# Mutating a nanobody against a cyanobacterial glutaredoxin family protein

The surface covered by the nanobody was a largely helical patch of a glutaredoxin family protein from Cyanophyceae, with aromatic side chains in the middle and charged ones around the edge. Every statement about binding here rests on computed structures and outcomes, with no experimental measurement behind it.

Target sequence: MKQIIFYTKPGCHLCEGLAEKLAQVTQVEFQLEMRDITTNPQWFTRYQYEIPVLCLLENGQEKELPRFPPRMAVAKLEEKLAGYLA

Starting nanobody: QVQLVESGGGLVQAGGSLRLSCVVSGSISRRPVMGWYRQAPGKQRELVAAIAIDGDTAYVDSVKGRFTISKDNAKKTVYLQMNSLKPEDTADYFCNLYIGRRGSLDVWGQGTQVTVSS

Here is the predicted structure of the unmutated complex.
């Protein structure tokens, strides 16, 4: 099963929206690891102005996925995830 | 030309307090993350605290609850309040200004020494 890392923080409205859409994904299987950047200053420095950020974790390496537009429909999100995780 | 000048280091006894200051000069066109790093002799430099332009902060566990990063925008200054100091906090402390990705800017001050005696 593929692992996705989700960099986020409390109060990030765009992060909450993406999380809600990811919870509706049923056609693609993956594990989601949520990372609160306020708990780690290296994540904070790297992602504070970029969140939400999704990374695919493979073989101990993180590959940042392209950004998803905030208004993208869940069906389209699923289609793109299927491609990225293949 | 962004420059950082640290001050406030010195010798202090364990349990004491110090406040470090980092004065920023020059113009910044993008949103930085500012931070305090430290480096003890023979060790790698480590990020201990960071602050974003909107005031959000992050800390490493070893300083959480003892150190506070803050800023004063009017004075263009970032502070590190260090309380309950321990001998293991002895290090050179460096202010850093970081603008990542396409606008890469990674500016360092010259450092200020903190020595915590038992």
């Amino acid at each position: 099963m593929k692992q996705i890392i989700f960099y986020t923080k409390p109060g990030c409205h765009l992060c909450e929206g993406l999380a809600e859409k990811l919870a509706q994904v049923t056609q693609v299987e993956f594990q989601l690891e949520m990372r609160d950047i306020t708990t780690n200053p290296q994540w904070f420095t790297r992602y504070q102005y970029e969140i939400p950020v999704l990374c695919l974790l493979e073989n101990g390496q993180e590959k940042e996925l392209p950004r998803f537009p905030p208004r993208m429909a869940v069906a389209k999100l699923e289609e793109k995830l299927a491609g990225y995780l293949a | 030309q962004v420059q950082l000048v640290e001050s406030g280091g010195g010798l202090v006894q364990a349990g004491g307090s110090l406040r470090l200051s980092c004065v920023v000069s020059g113009s910044i066109s993008r949103r930085p993350v500012m931070g305090w790093y430290r480096q003890a002799p023979g060790k790698q430099r480590e990020l201990v605290a960071a602050i974003a332009i909107d005031g959000d902060t992050a800390y490493v566990d070893s300083v959480k609850g003892r150190f506070t990063i803050s800023k004063d925008n009017a004075k263009k200054t970032v502070y590190l309040q260090m309380n309950s100091l321990k001998p293991e906090d002895t290090a050179d402390y460096f202010c850093n200004l970081y603008i990542g990705r396409r606008g890469s800017l990674d500016v360092w001050g010259q450092g200020t020494q903190v020595t915590v005696s038992s």

Residues are numbered sequentially along each chain, without an antibody numbering scheme. In the starting model, CDR1 and CDR2 gathered around target F44 and Y49, while framework residues L47 and V60 rested on target P41. From CDR3, Y98 lay against target T45, and R101 paired with target E50 and E64. Each design added mutations, always in the binder, to the best design so far, called the parent.

## P32A, I53T, D56E and T57A

Against the target, P32A, I53T, D56E and T57A made for a better predicted binder. T53 kept the isoleucine's backbone hydrogen bond to target Y49 and added another through its side chain. E56, a carbon longer than aspartate, preserved the salt bridge to target K9 and reached a hydrogen bond with target Q48. A32 lost the proline's backbone bond to Y49, and A57 stayed peripheral. Binder R31, though unmutated, gained a hydrogen bond to the Y49 backbone and a salt bridge to target E50.

The added polar contacts plausibly explained the gain, although no mutation could be credited alone. This design became the parent.

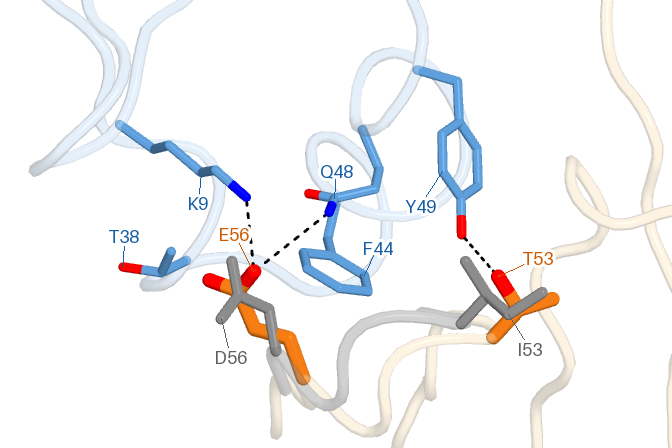
D56E and I53T near target K9, F44, Q48 and Y49, with old side chains in gray, new ones in orange and target residues in blue. In every panel, a dashed line is a polar contact in that particular model; some don't hold up in repeat predictions, and the text doesn't count them.

## A50V and A52Y

A50V with A52Y yielded a binder predicted to grip the target far less firmly than the parent. Both CDR2 alanines had sat against target F44, with A52 also meeting Q48 and Y49. The nanobody now adopted a different pose, in which V50 had no lasting contact and Y52 lay against target Q24, V74 and A75, hydrogen bonding to E78. The original site probably lacked room for the added bulk.

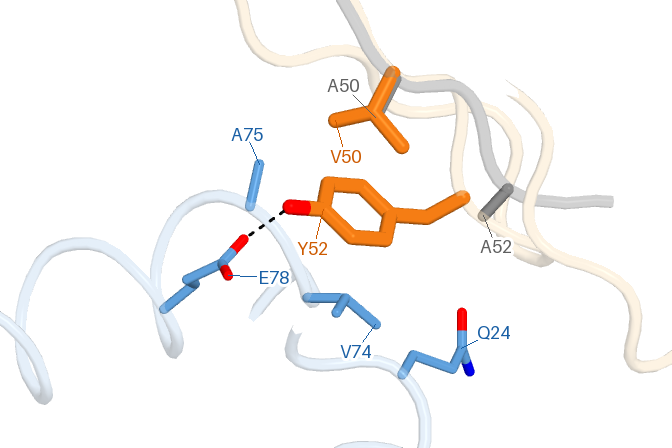
A52Y and A50V with target Q24, V74, A75 and E78, the old binder laid onto the new pose.

## R31I and E56Y

R31I and E56Y likely made the nanobody a much looser binder. No reliable complex was obtained, so only the parent's contacts could be read. There, R31 in CDR1 had paired with target E50 and E56 in CDR2 with target K9. Neither isoleucine nor tyrosine carries the charge needed to preserve those salt bridges.

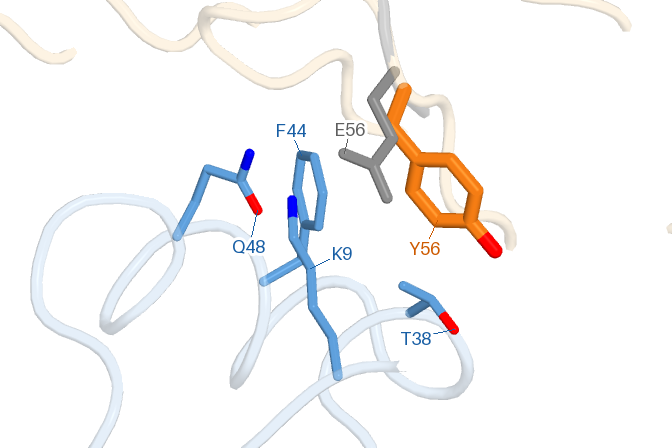
E56Y laid onto the parent's pose, near target K9, T38, F44 and Q48.

## I51Q, T53V, D54E and A58S

I51Q, T53V, D54E and A58S, all in CDR2, made predicted binding much weaker, and the placement became uncertain. Valine resembles threonine in shape but lacks the hydroxyl that had bonded to target Y49. Serine added a polar group where A58 had nestled against target T38, P41 and F44. Either could have mattered, whereas I51 and D54 had only grazed the target.

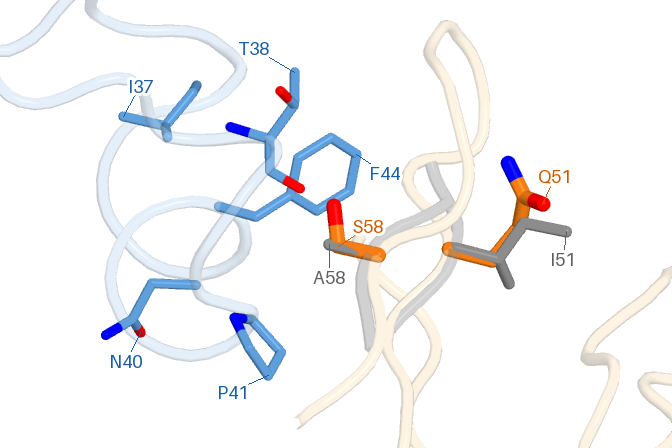
A58S and I51Q laid onto the parent's pose, near target T38, P41 and F44.

## R31S and T53L

R31S and T53L made for a worse binder in the prediction. The short S31 merely brushed target Y49, giving up the arginine's hydrogen bond and its salt bridge to target E50. L53 kept the backbone bond to Y49 but had no hydroxyl for the side-chain bond. Both changes thus removed polar contacts from the same target loop.

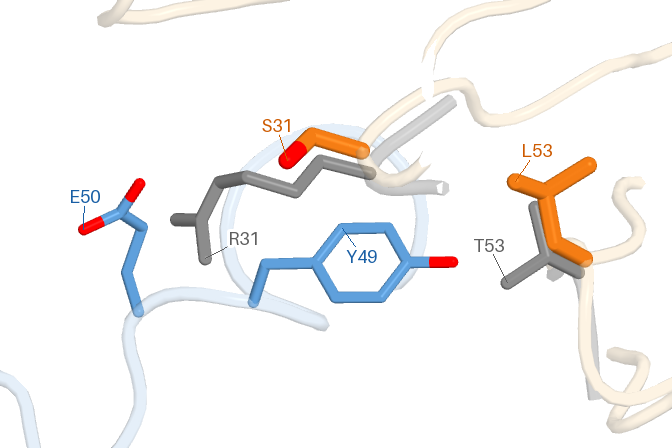
R31S and T53L beside target Y49 and E50.

## R30Q, A32T, I51K and A58G

R30Q, A32T, I51K and A58G yielded a binder expected to hold the target far less firmly, with no dependable pose. Of the replaced residues, only A58 had made substantial contact, and glycine removed the methyl group it offered to target T38, P41 and F44. Position 51 usually faces a nanobody's core, so lysine there may also have disturbed CDR2.

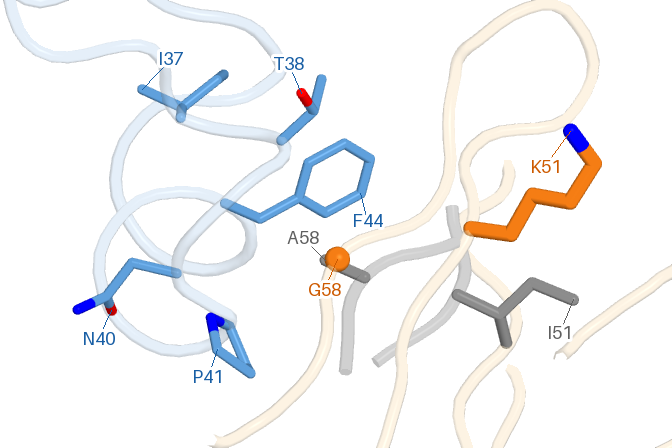
A58G and I51K with target T38, P41 and F44.

## R31I and A32I

R31I and A32I likely made a far looser binder than the parent, and the model could not place it with confidence. Isoleucine at 31 could reproduce neither the arginine's bond to the backbone of target Y49 nor its pairing with target E50. A32 had only skimmed Y49, and a branched side chain there may have crowded CDR1.

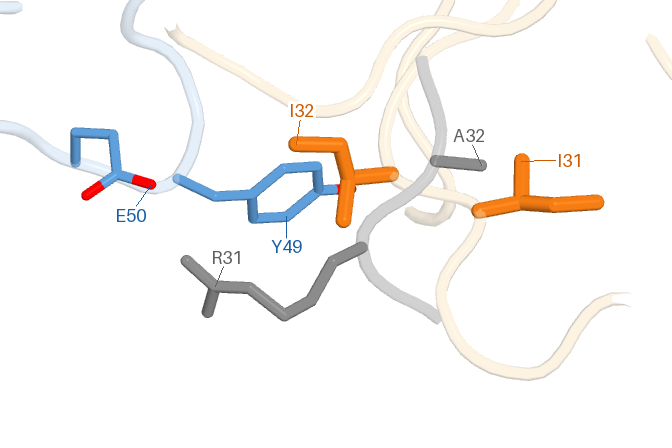
R31I and A32I laid onto the parent's pose, beside target Y49 and E50.

## T53R and R101T

T53R and R101T made computed binding weaker. R53 retained only the backbone hydrogen bond to target Y49. In CDR3, R101 had lain along target E50 and formed a salt bridge with target E64, whereas T101 hardly reached E50. A short, neutral residue seemed a poor match for this acidic edge, though its cost could not be separated from that of T53R.

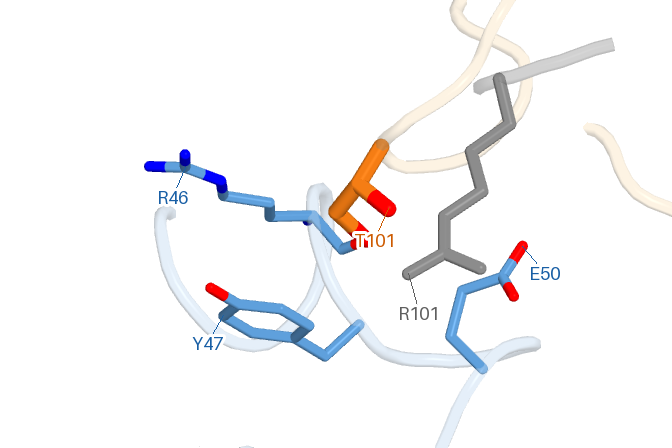
R101T near target R46, Y47 and E50, the old binder laid onto the new pose.

## R31S, I51L, Y59D and Y98H

R31S, I51L, Y59D and Y98H made for a far worse predicted binder, without a trustworthy pose. The mutations removed the arginine that had engaged target Y49 and E50 and shrank the ring resting on target T45. I51 and Y59 had been marginal to the interface, and their part in the result was unclear.

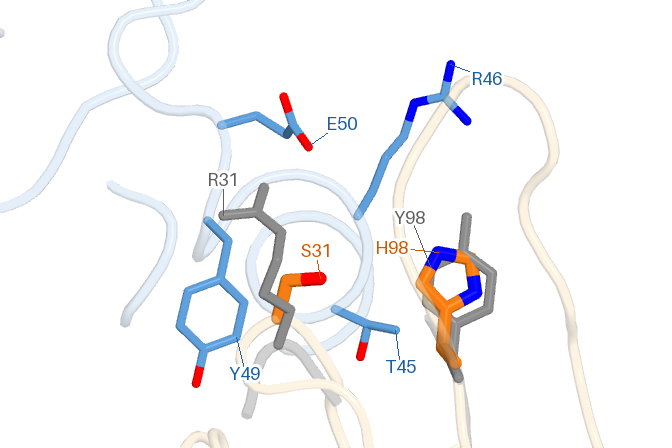
R31S and Y98H with target T45, R46, Y49 and E50.

## V33H and A52S

V33H with A52S yielded a binder modelled to grip far less firmly, and its position on the target was unresolved. In the parent, V33 had fitted against target F44, T45 and Y49, and A52 against F44, Q48 and Y49. Larger, more polar side chains probably suited this snug aromatic center poorly, since burying a polar group without a partner is costly.

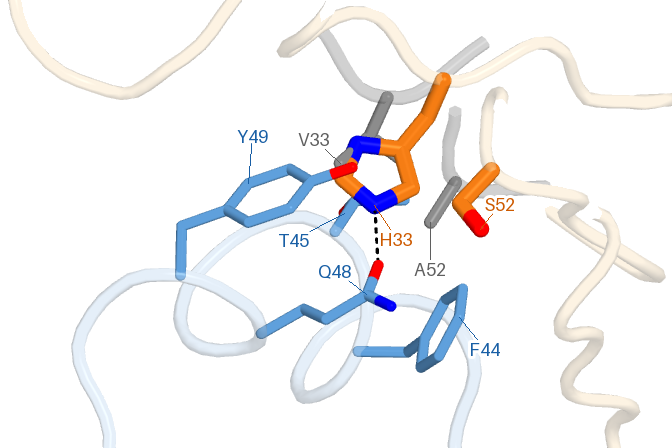
V33H and A52S among target F44, T45, Q48 and Y49.

## T53S and E56D

T53S and E56D likely made the nanobody a looser binder. S53 kept the threonine's hydrogen bonds to target Y49, and D56 still paired with target K9. However, the shorter acid no longer lay along K9 or bonded to target Q48, and binder R31 lost its bond to the Y49 backbone. Preserving the hydroxyl and the charge was apparently not enough, which suggested that side-chain length and shape also counted.

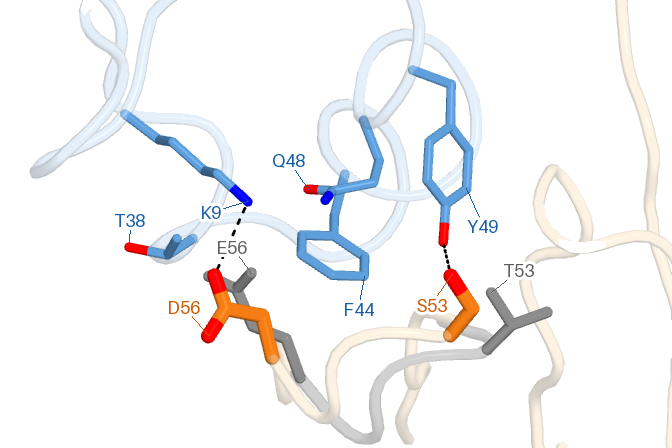
E56D and T53S near target K9, F44, Q48 and Y49.

## Y59H and Y98S

Y59H and Y98S made predicted binding weaker. H59 grazed target T39 and P41 much as the tyrosine had. The clearer change was in CDR3, where S98 was too small to replace the ring against target T45. That lost packing was the likelier cause, although it was not tested separately.

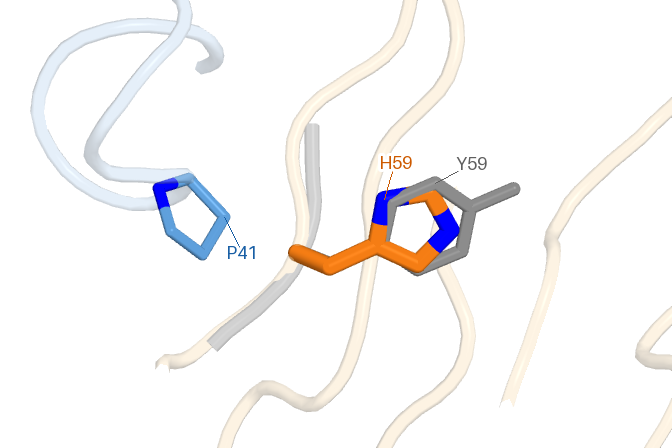
Y59H beside target P41.

## I51V and G100R

I51V and G100R made for a better binder in the model. G100 in CDR3 had made no persistent contact. R100 reached across to hydrogen bond with the backbone of target R46, lie against target E50 and form a salt bridge with target E64. A long, positive side chain suits such a cluster of acids and backbone oxygen. V51 touched target F44 as lightly as isoleucine had, so the contacts pointed to R100 without isolating it. Both mutations were carried into the new parent.

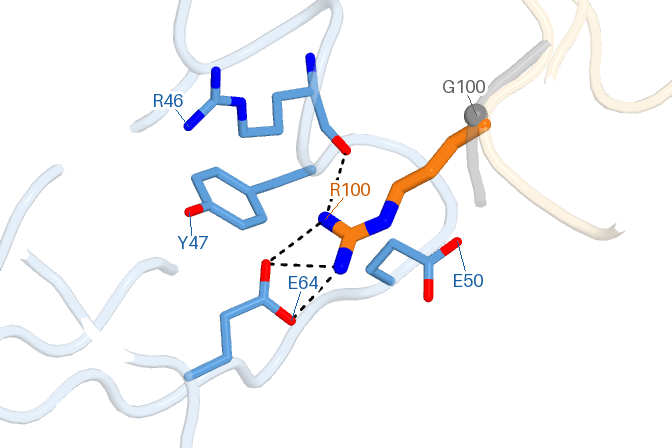
G100R with target R46, Y47, E50 and E64.

## R31L, V51R, T53P and A58W

R31L, V51R, T53P and A58W yielded a binder expected to grip much less firmly than the new parent, and no credible pose emerged. Leucine and proline removed side chains that had hydrogen bonded to target Y49, and proline also lacks a backbone NH. Tryptophan was probably too large for the space A58 had filled against target T38, P41 and F44, while R51 put a charge at a normally buried position.

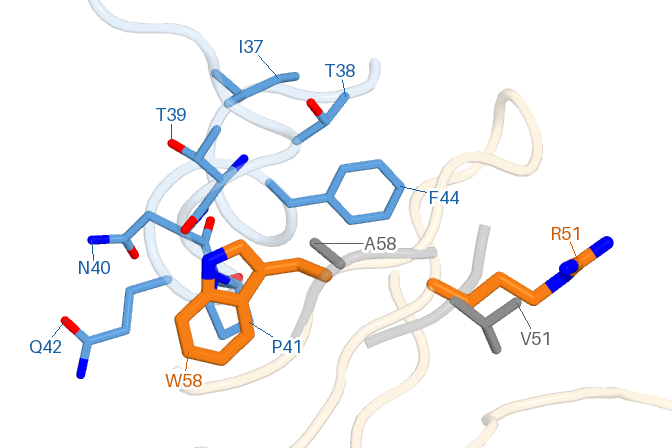
A58W and V51R laid onto the parent's pose, near target T38, P41 and F44.

## A50V and Y98N

A50V and Y98N likely made a far looser binder. V50 met target P41 as well as F44, and N98 still contacted target T45. Farther away, binder E56 lost its hydrogen bond to target Q48, and binder R100 lost its bond to the R46 backbone and its packing against E50. New contacts from binder A32 to target Y49 and from R100 to R46 evidently did not compensate. Small central changes may have shifted the whole nanobody enough to disturb its edges.

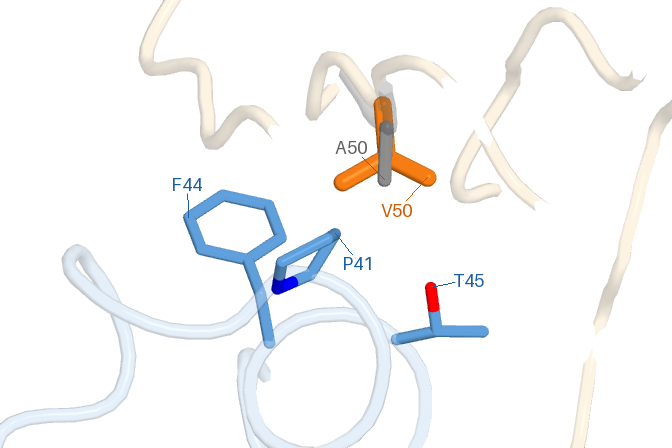
A50V against target P41, F44 and T45.

## R31S, V33Y, Y59N and R100Y

R31S, V33Y, Y59N and R100Y made computed binding much weaker and left the pose in doubt. The design gave up the arginines that had bonded to the backbones of target Y49 and R46, along with the R100 salt bridge to target E64. Tyrosine at 33 may also have overfilled the space beside target F44, T45 and Y49.

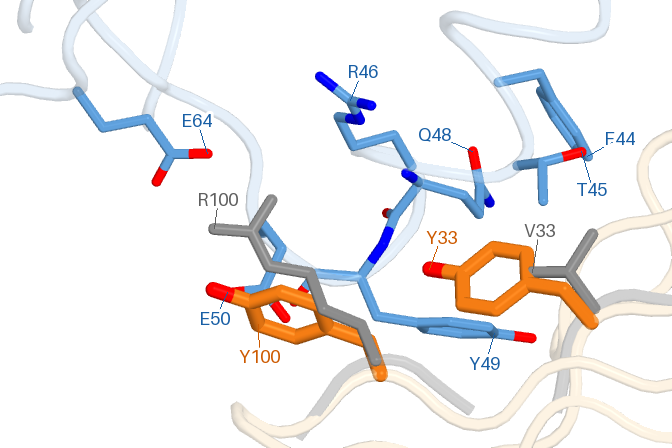
R100Y and V33Y laid onto the parent's pose, near target F44, R46, Y49, E50 and E64.

## I99V and S104R

I99V and S104R made for a better predicted binder. Neither CDR3 position held a sustained contact with the target before or after mutation. The only gain was that binder R100 now also leaned against target R46, despite their like charges. The contacts did not really explain the improvement, though an indirect effect on loop shape was possible. This design became the parent.

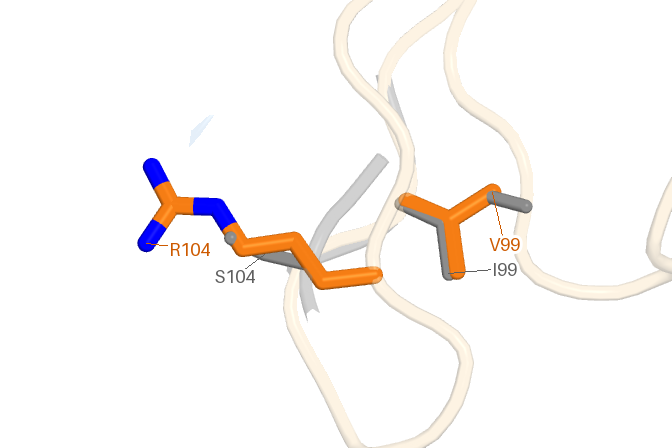
I99V and S104R, with no target residue close enough to be drawn.

## R31N, T53S, R100G and R101Y

R31N, T53S, R100G and R101Y yielded a binder predicted to hold on far less firmly. N31 still lay against target Y49 but lost the bond to its backbone, while S53 kept the threonine's hydrogen bonds. G100 and Y101 scarcely reached target E50, and the salt bridges to E64 and E50 disappeared, as did the bond to target R46. Leaving the acidic edge without these positive partners probably accounted for much of the loss.

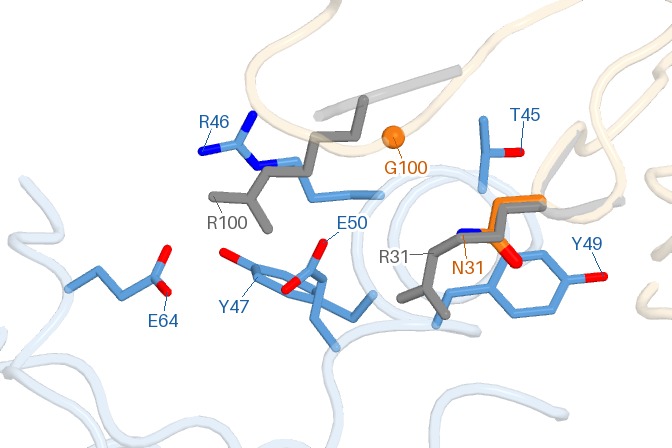
R100G and R31N near target R46, Y49, E50 and E64.

## R31S and A57I

R31S and A57I likely made the nanobody a much looser binder. S31 stayed against target Y49 without the arginine's hydrogen bond, and I57 only brushed target T38 and F44. Binder D54 gained a hydrogen bond to target Q48, while binder R100 stopped leaning on target R46. These modest changes did not fully explain so large a drop.

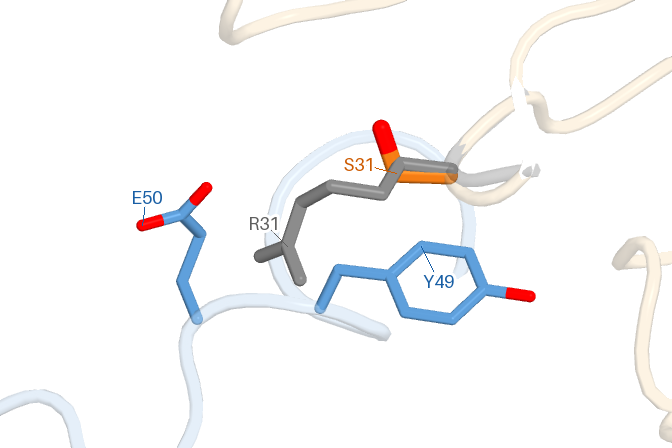
R31S beside target Y49 and E50.

## What this target wants from a binder

The best design overall was the parent formed by adding I99V and S104R, which also carried P32A, I51V, I53T, D56E, T57A and G100R. Its modelled interface was confident, and its predicted binding was far better than that of the starting nanobody.

Final sequence: QVQLVESGGGLVQAGGSLRLSCVVSGSISRRAVMGWYRQAPGKQRELVAAVATDGEAAYVDSVKGRFTISKDNAKKTVYLQMNSLKPEDTADYFCNLYVRRRGRLDVWGQGTQVTVSS

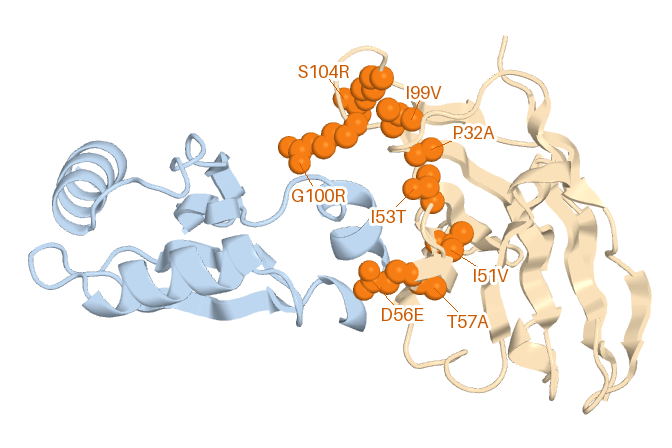
The whole final complex, with the target in pale blue, the binder in pale orange and side chains that differ from the start as orange spheres.

At the center, the predictions favored small, nonpolar binder residues, with V33, A50, A52 and A58 fitted around target F44. Binder L47 and V60 covered target P41, and the ring of Y98 rested on target T45.

Around that center, they favored polar side chains with the right reach. Binder R31 and T53 hydrogen bonded to target Y49, and E56 paired with target K9. R100 and R101 supplied positive charge to target E64 and E50, with R100 also bonding to the backbone of target R46.

Because mutations always came in groups, these preferences remain inferences. The predictions argued against adding bulk or polarity at the central positions, shrinking Y98, shortening or neutralizing E56, and removing the CDR3 arginines at 100 and 101. They also disfavored replacing T53 or R31, since every design that did so was predicted to bind more weakly than its parent.